Scientist: The target is NADPH-dependent 7-cyano-7-deazaguanine reductase from Planctomycetota.

Its sequence is: MEKSKLSDSNHFRELLEVFENPSPTRNFTIQHHCPEFTSVCPKTGQPDYGTIIFTYVPDELCVELKSLKMYLQRFRNEGIFYEAVTNRIMDDFLAVVKPRQATVESRWTPRGGLNSNIIVQYPDVPLG

The starting minibinder is: MSELERFLEEEGAEEVSRKYDPDEEETHSVYRLPNAPESQVLFIAAHEDGTYDVIRFNSPDDLLDYLEGMGEKYREDLEAFREFLRRMEAEEQ

Modelled complex:
């Protein structure tokens, strides 16, 4: 079982690098499909496997892809639930990239016949 | 069929160009979307580790602006797309 999931992850966002949006007066949509994401199940200590998909409309900044891959790899030993890691990734992405809008989706390898897909949106979805 | 291939099929996407960049270990491709409004186009970069990017532009001009703004990184992609557009204009004459 991992130690506290919060103590090591507070600085992961520092790995994210950005570059200037070359076309800031236009709205275009960027998707990054990042397979082979791994974190650790807090209950069992076993690895969880999934795909993280970023969809965003850049404002002034675009995320640099190699840094995004390195950022995601830092979670491989992080004991964190699917819902928590997906929200953490969105929070870090927003803080660094500051997009006009974004979605982070995580898709997880099935366990016991159950699929889990977590979707976090920015701006947030209004409550009903 | 891969998830990317299914997406392209569902969009009715038509390949304009494809190029392998050995230095980045990426395949770059451009598609037009004849079924989408306003002649939308896609720029796709697929990396050998299975990671891929899909960038959707509202028009060919938006893709040109993006490639020009990225400088030397996408210079060959820019020239290939310019040549495609010149051919399309000539065929309309």
């Amino acid at each position: 079982m991992e130690k506290s999931k919060l103590s090591d992850s507070n600085h992961f966002r520092e790995l994210l690098e950005v570059f200037e949006n070359p076309s800031p007066t236009r709205n275009f949509t960027i998707q990054h499909h990042c397979p082979e994401f791994t974190s650790v199940c807090p209950k069992t200590g076993q690895p969880d496997y999934g795909t993280i998909i970023f969809t965003y409309v850049p404002d002034e900044l675009c995320v640099e892809l190699k840094s995004l891959k390195m950022y995601l790899q830092r979670f491989r030993n992080e004991g964190i639930f699917y819902e928590a890691v997906t929200n953490r990734i969105m929070d870090d992405f927003l803080a660094v990239v500051k997009p006009r809008q974004a979605t982070v989706e995580s898709r997880w390898t099935p366990r016991g016949g159950l699929n889990s897909n977590i979707i976090v949106q920015y701006p947030d979805v209004p409550l009903g | 069929m891969s998830e990317l291939e299914r997406f392209l099929e569902e969009e009715g996407a038509e390949e304009v160009s494809r190029k392998y960049d050995p230095d980045e270990e990426e395949t770059h491709s451009v598609y037009r979307l004849p079924n989408a409004p306003e002649s939308q186009v896609l720029f796709i970069a697929a990396h050998e580790d299975g990671t891929y990017d899909v960038i959707r532009f509202n028009s060919p001009d938006d893709l040109l602006d993006y490639l020009e703004g990225m400088g030397e990184k996408y210079r060959e992609d820019l020239e290939a797309f310019r040549e495609f557009l010149r051919r399309m204009e000539a065929e309309e004459q």

Colleague: Every structure here, and every verdict on whether an edit strengthens, weakens or maintains binding, is computed rather than measured.

Scientist: What happens with isoleucine in place of Val54 in the binder?

Colleague: The predicted effect is positive. On the binder's fourth strand, both residues make the same backbone hydrogen bonding with the target's Gln31, so the contacts don't explain the gain. Ile54 is carried forward.

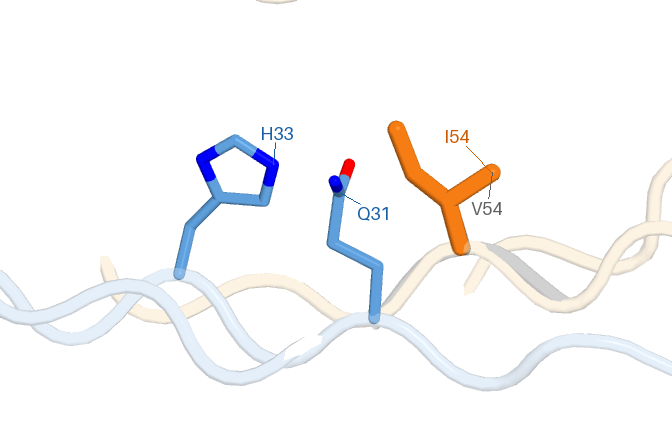
Isoleucine (orange) in place of the binder's Val54 (gray), with the target's Gln31 and His33 in blue. Throughout, dashed lines are the polar contacts of just the one model drawn; a bond that most other predictions lack is treated as absent in the text.

Scientist: And asparagine in place of Tyr52, on the same strand?

Colleague: That design is expected to be a far weaker binder. Tyr52 pairs its backbone with that of the target's His33, while also hydrogen-bonding to that residue and resting against it. With asparagine, the binder cannot be placed reliably on the target. The short amide probably cannot supply the reach and surface of tyrosine, so Tyr52 stays.

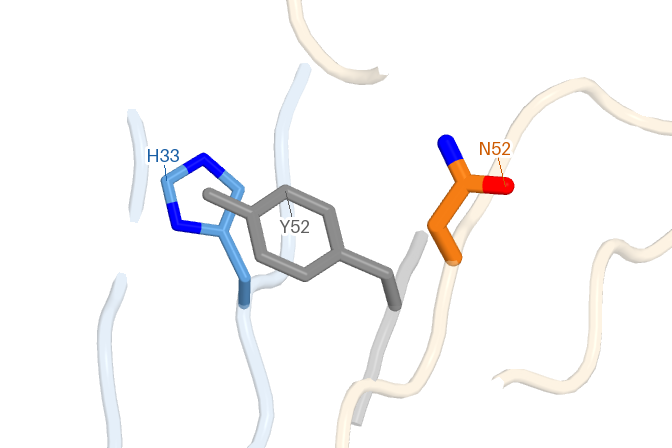
Asparagine in place of the binder's Tyr52, with the target's His33.

Scientist: What about serine in place of the binder's Asp53?

Colleague: It outperforms the best design so far in silico. Aspartate lies against the target's His32 and hydrogen-bonds to it, while serine keeps just the hydrogen bond. A small, neutral hydroxyl may make that bond without the cost of partly burying a charge. Ser53 is carried forward alongside Ile54.

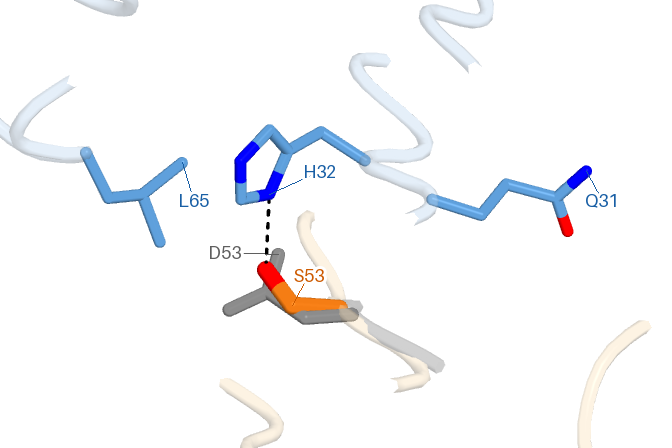
Serine in place of the binder's Asp53, with the target's Gln31, His32 and Leu65.

Scientist: How does the binder fare with alanine in place of Ile55?

Colleague: The predicted effect is neutral. Isoleucine extends from the fourth strand to the target's Phe28 and Ile30, whereas alanine only grazes the target's Thr29 and Ile30. That hydrophobic contact looks useful but apparently contributes little. With no gain, Ile55 is retained.

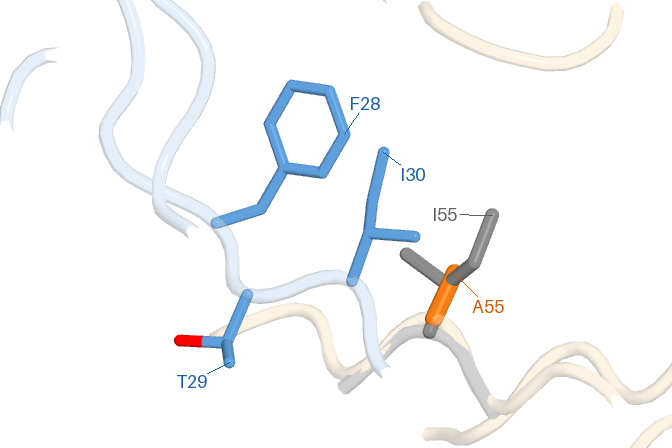
Alanine in place of the binder's Ile55, with the target's Phe28, Thr29 and Ile30.

Scientist: In one of the binder's loops, what does glutamine in place of Glu24 do?

Colleague: Binding is predicted to stay about the same. Glutamate forms a salt bridge with the target's Lys66, and neutral glutamine has no lasting contact with the target. Water competes well for charged groups, which may be why this bridge is dispensable. Glu24 remains.

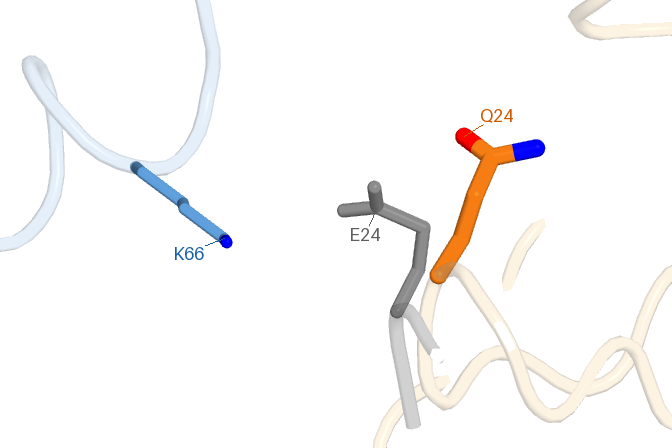
Glutamine in place of the binder's Glu24, with the target's Lys66.

Scientist: On the binder's second helix, what about methionine in place of Tyr66?

Colleague: This edit is predicted to impair binding severely. Tyrosine lies against both Pro22 and Phe28 of the target, and methionine keeps only Pro22. A flexible chain seems a poor substitute for a broad ring spanning the two. The binder's Thr51 gains contact with the target's Cys34, but that doesn't rescue the design, and Tyr66 stays.

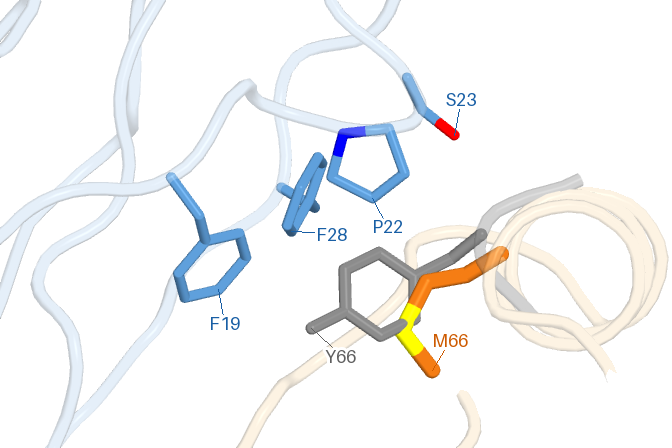
Methionine in place of the binder's Tyr66, with the target's Phe19, Pro22, Ser23 and Phe28.

Scientist: And methionine in place of Asp65, next door on that helix?

Colleague: In silico, it roughly matches the best design so far. Aspartate's salt bridge with the target's Arg26 gives way to methionine resting against the target's Ser23 and Arg26. The new surface contact may offset the lost charge pair, or the pair may matter little. Asp65 is kept.

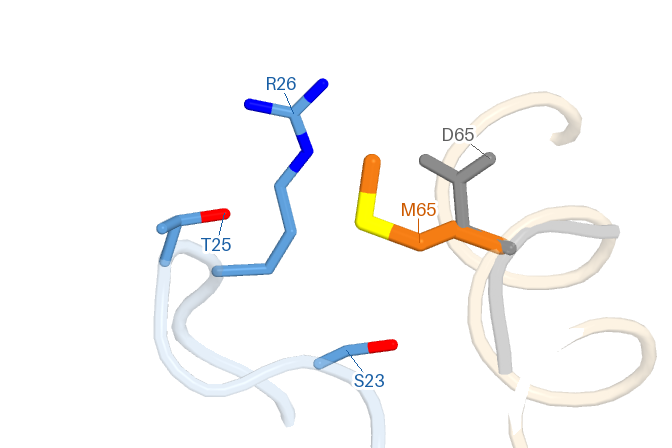
Methionine in place of the binder's Asp65, with the target's Ser23, Thr25 and Arg26.

Scientist: Back on the binder's fourth strand, how does leucine in place of Ile54 compare?

Colleague: It underperforms in silico. The backbone pairing with the target's Gln31 persists, so the contacts offer no explanation. Isoleucine and valine both branch at the beta carbon, which generally favors a strand, and leucine may support that shape less well. Ile54 stays.

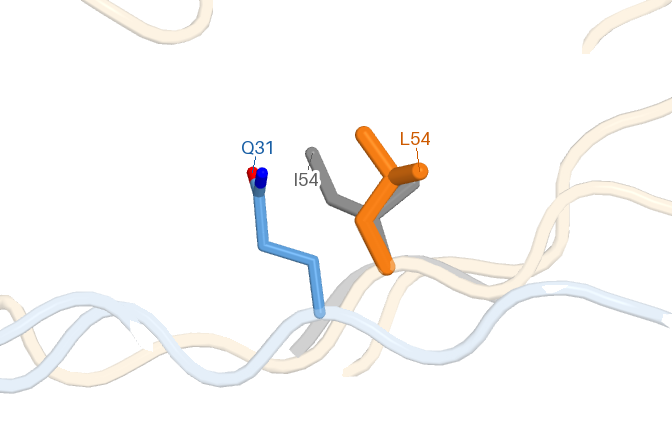
Leucine in place of the binder's Ile54, with the target's Gln31.

Scientist: What comes of lysine in place of Asp62, on the binder's second helix?

Colleague: The predicted effect is strongly negative. Aspartate sits against the target's Arg26 and forms a salt bridge with it. Lysine still touches that arginine, but the bridge is gone and two positive charges now meet. Lost attraction and added repulsion probably both contribute, though this edit cannot separate them. Asp62 remains.

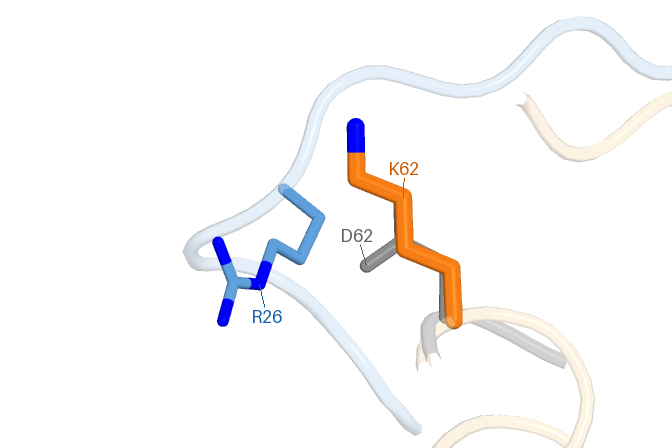
Lysine in place of the binder's Asp62, with the target's Arg26.

Scientist: Suppose the binder has leucine in place of Ser53?

Colleague: Then it is expected to be a weaker binder. Leucine touches the target's His32 but cannot make serine's side-chain hydrogen bond to it. This suggests that the histidine is better served by a polar partner than by hydrophobic contact, and the design keeps serine.

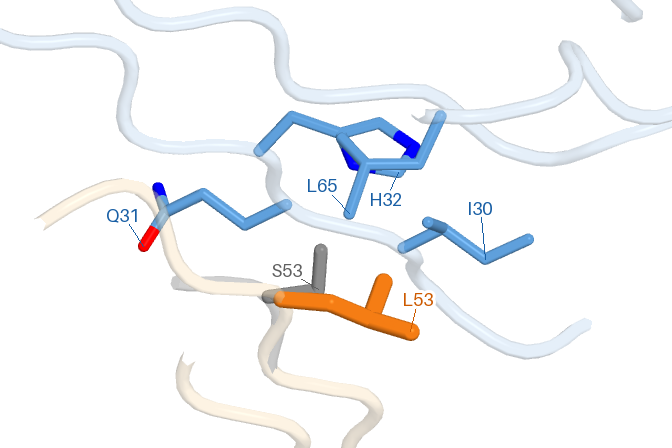
Leucine in place of the binder's Ser53, with the target's Ile30, Gln31, His32 and Leu65.

Scientist: How about tryptophan in place of the binder's Tyr66?

Colleague: Predicted binding is essentially unchanged. Like tyrosine, tryptophan reaches both Pro22 and Phe28 of the target. Taken with the methionine design, this suggests that the position needs an aromatic face covering both residues, with some freedom in the choice of ring. Tyr66 is retained.

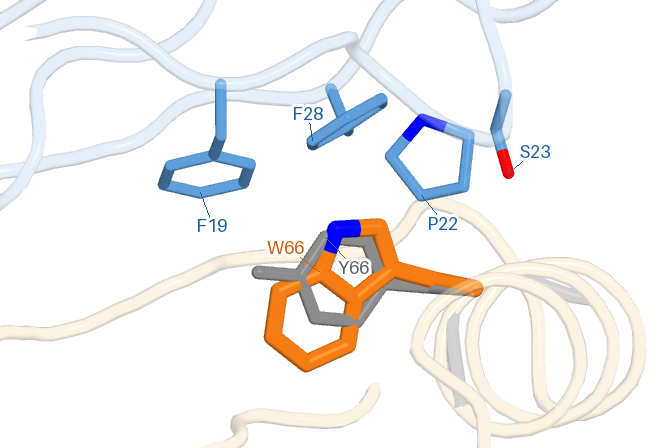
Tryptophan in place of the binder's Tyr66, with the target's Phe19, Pro22, Ser23 and Phe28.

Scientist: What does serine in place of the binder's Ile55 do?

Colleague: The design performs about as well in silico. Isoleucine's contact with the target's Phe28 and Ile30 shrinks to a light brush with Thr29 and Ile30, as it did with alanine. Since small polar and small nonpolar residues are both tolerated, this side chain seems to carry little of the interface. Ile55 stays.

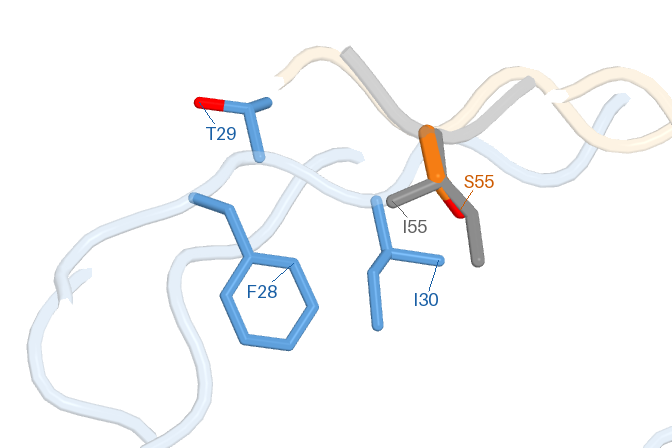
Serine in place of the binder's Ile55, with the target's Phe28, Thr29 and Ile30.

Scientist: And phenylalanine in place of Ser53 on that strand?

Colleague: It underperforms the best design so far by a wide margin in silico. The ring lies against the target's His32, but serine's hydrogen bond is lost, and the extra bulk may also crowd the paired strands. A new contact between the binder's Thr51 and the target's Cys34 doesn't make up for it. The edit is dropped.

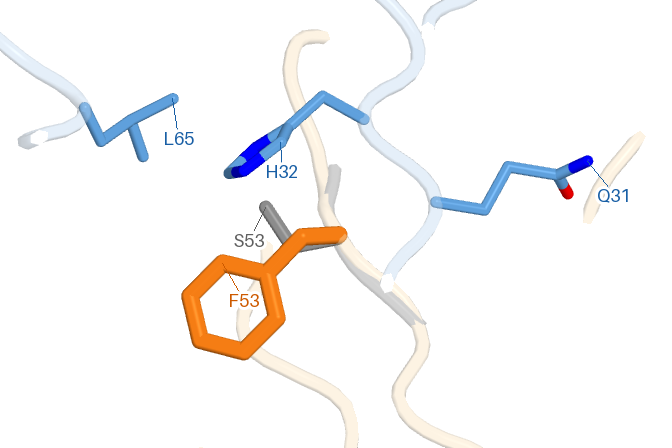
Phenylalanine in place of the binder's Ser53, with the target's Gln31, His32 and Leu65.

Scientist: Further along the binder's strand, what about leucine in place of Arg56?

Colleague: That edit is predicted to impair binding. Both residues pair through the backbone with the target's Thr29, so the contacts leave the loss unexplained. A side chain can evidently matter even where the visible interaction belongs to the backbone. Arg56 is kept.

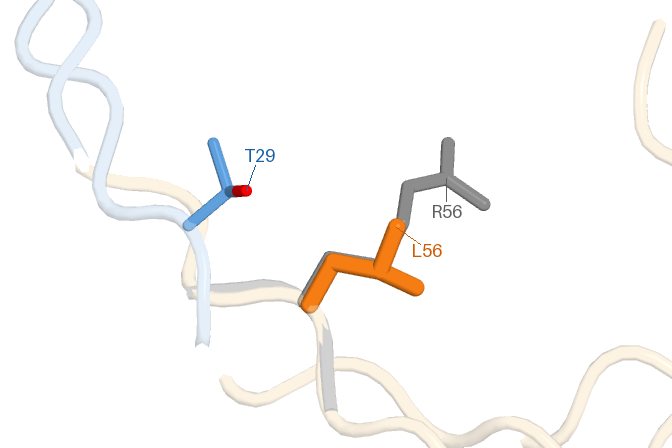
Leucine in place of the binder's Arg56, with the target's Thr29.

Scientist: What happens with alanine in place of the binder's Ser53?

Colleague: A much weaker binder is expected. Alanine touches the target's His32 without hydrogen-bonding to it, and the binder's Thr51 again picks up the target's Cys34. Alanine is serine without the hydroxyl, so bulk cannot explain all the losses here. Leucine, phenylalanine and alanine all lack the hydrogen bond, making it the likeliest common cause. Ser53 stays.

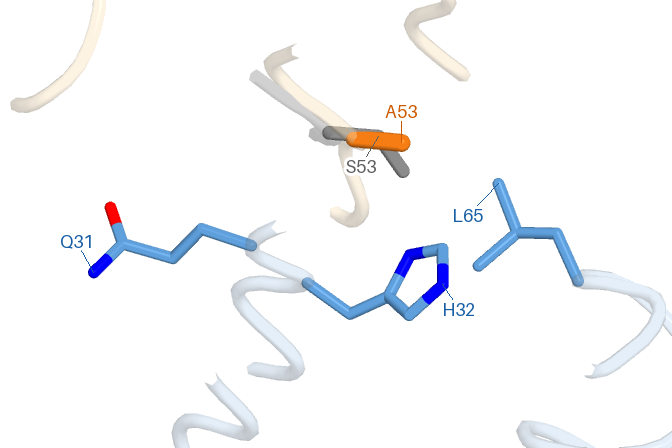
Alanine in place of the binder's Ser53, with the target's Gln31, His32 and Leu65.

Scientist: On the binder's third strand, how does leucine in place of Ala45 fare?

Colleague: It is predicted to improve binding. Neither residue makes a sustained contact with the target, so the interface gives no direct reason. The larger side chain might fill space within the binder and steady its fold, but that is conjecture. Leu45 is carried forward with Ser53 and Ile54.

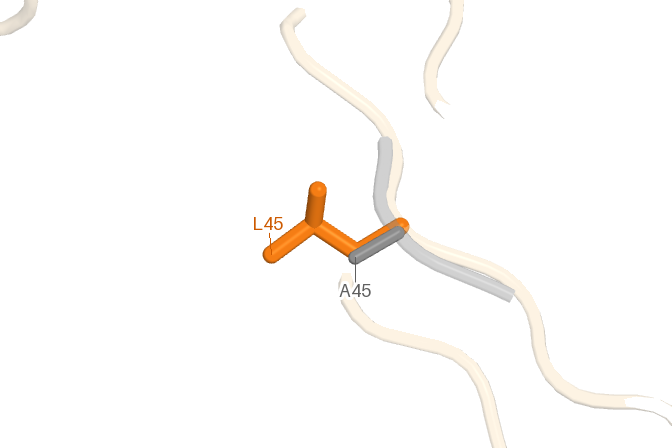
Leucine in place of the binder's Ala45, with no target residue near enough to be drawn.

Scientist: And tyrosine in place of Met70, on the binder's second helix?

Colleague: The predicted effect is negative, and large. Methionine nestles against the target's Phe19 and Pro22, and tyrosine touches the same pair, so no lost partner accounts for it. Perhaps flexible methionine adapts to this hydrophobic patch in a way that a rigid ring with a polar tip cannot. Met70 remains.

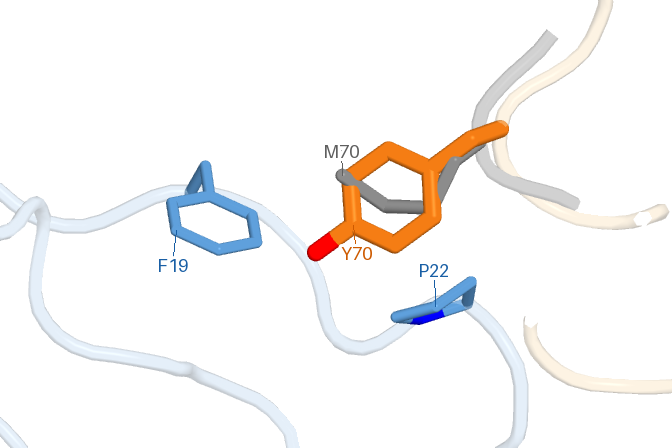
Tyrosine in place of the binder's Met70, with the target's Phe19 and Pro22.

Scientist: What about valine in place of the binder's Ile54?

Colleague: It is about level with the best design so far in silico. Backbone pairing with the target's Gln31 is the same either way. Isoleucine's earlier advantage doesn't reappear with Ser53 and Leu45 present, so it may depend on context or be less robust than it looked. Either beta-branched residue seems suitable, and Ile54 stays.

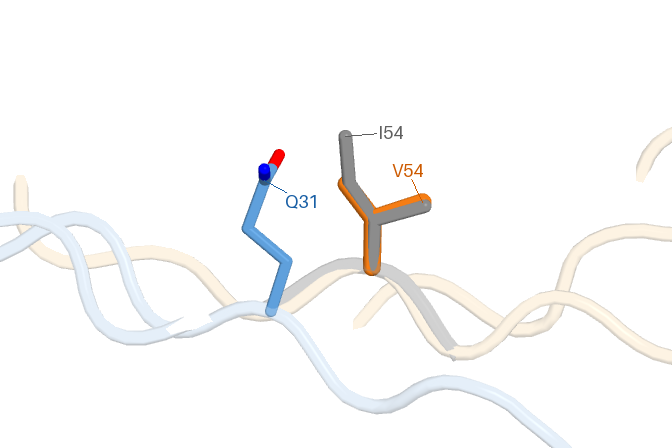
Valine in place of the binder's Ile54, with the target's Gln31.

Scientist: Which design ranks highest overall?

Colleague: The one with leucine in place of Ala45, serine in place of Asp53 and isoleucine in place of Val54. It is expected to be a far stronger binder than the starting design, and its interface is predicted with confidence.

Its sequence is: MSELERFLEEEGAEEVSRKYDPDEEETHSVYRLPNAPESQVLFILAHEDGTYSIIRFNSPDDLLDYLEGMGEKYREDLEAFREFLRRMEAEEQ

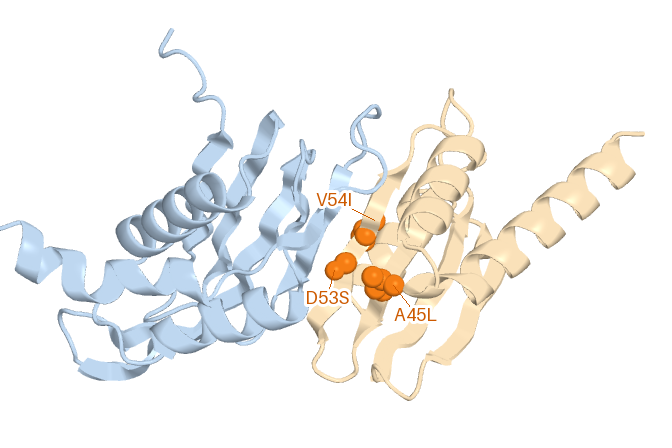
The whole final complex, with the target in pale blue, the binder in pale orange and the side chains that differ from the start as orange spheres.

Scientist: So what does this target want from a binder?

Colleague: The predictions favor a binder strand whose positions 52, 54 and 56 pair through the backbone with the target's His33, Gln31 and Thr29. Along it, they favor tyrosine at 52, a small hydrogen-bonding serine at 53 facing the target's His32, a beta-branched residue at 54 and arginine over leucine at 56.

On the binder's second helix, they favor aspartate at 62 for the target's Arg26, tyrosine or tryptophan at 66 across its Pro22 and Phe28, and methionine at 70 against its Phe19 and Pro22. Away from the interface, leucine is preferred to alanine at binder position 45, while positions 24, 55 and 65 tolerate the edits tried.

The binder residues to avoid, by these predictions, are asparagine at 52, nonpolar side chains at 53, leucine at 54 or 56, a positive charge at 62, methionine at 66 and tyrosine at 70.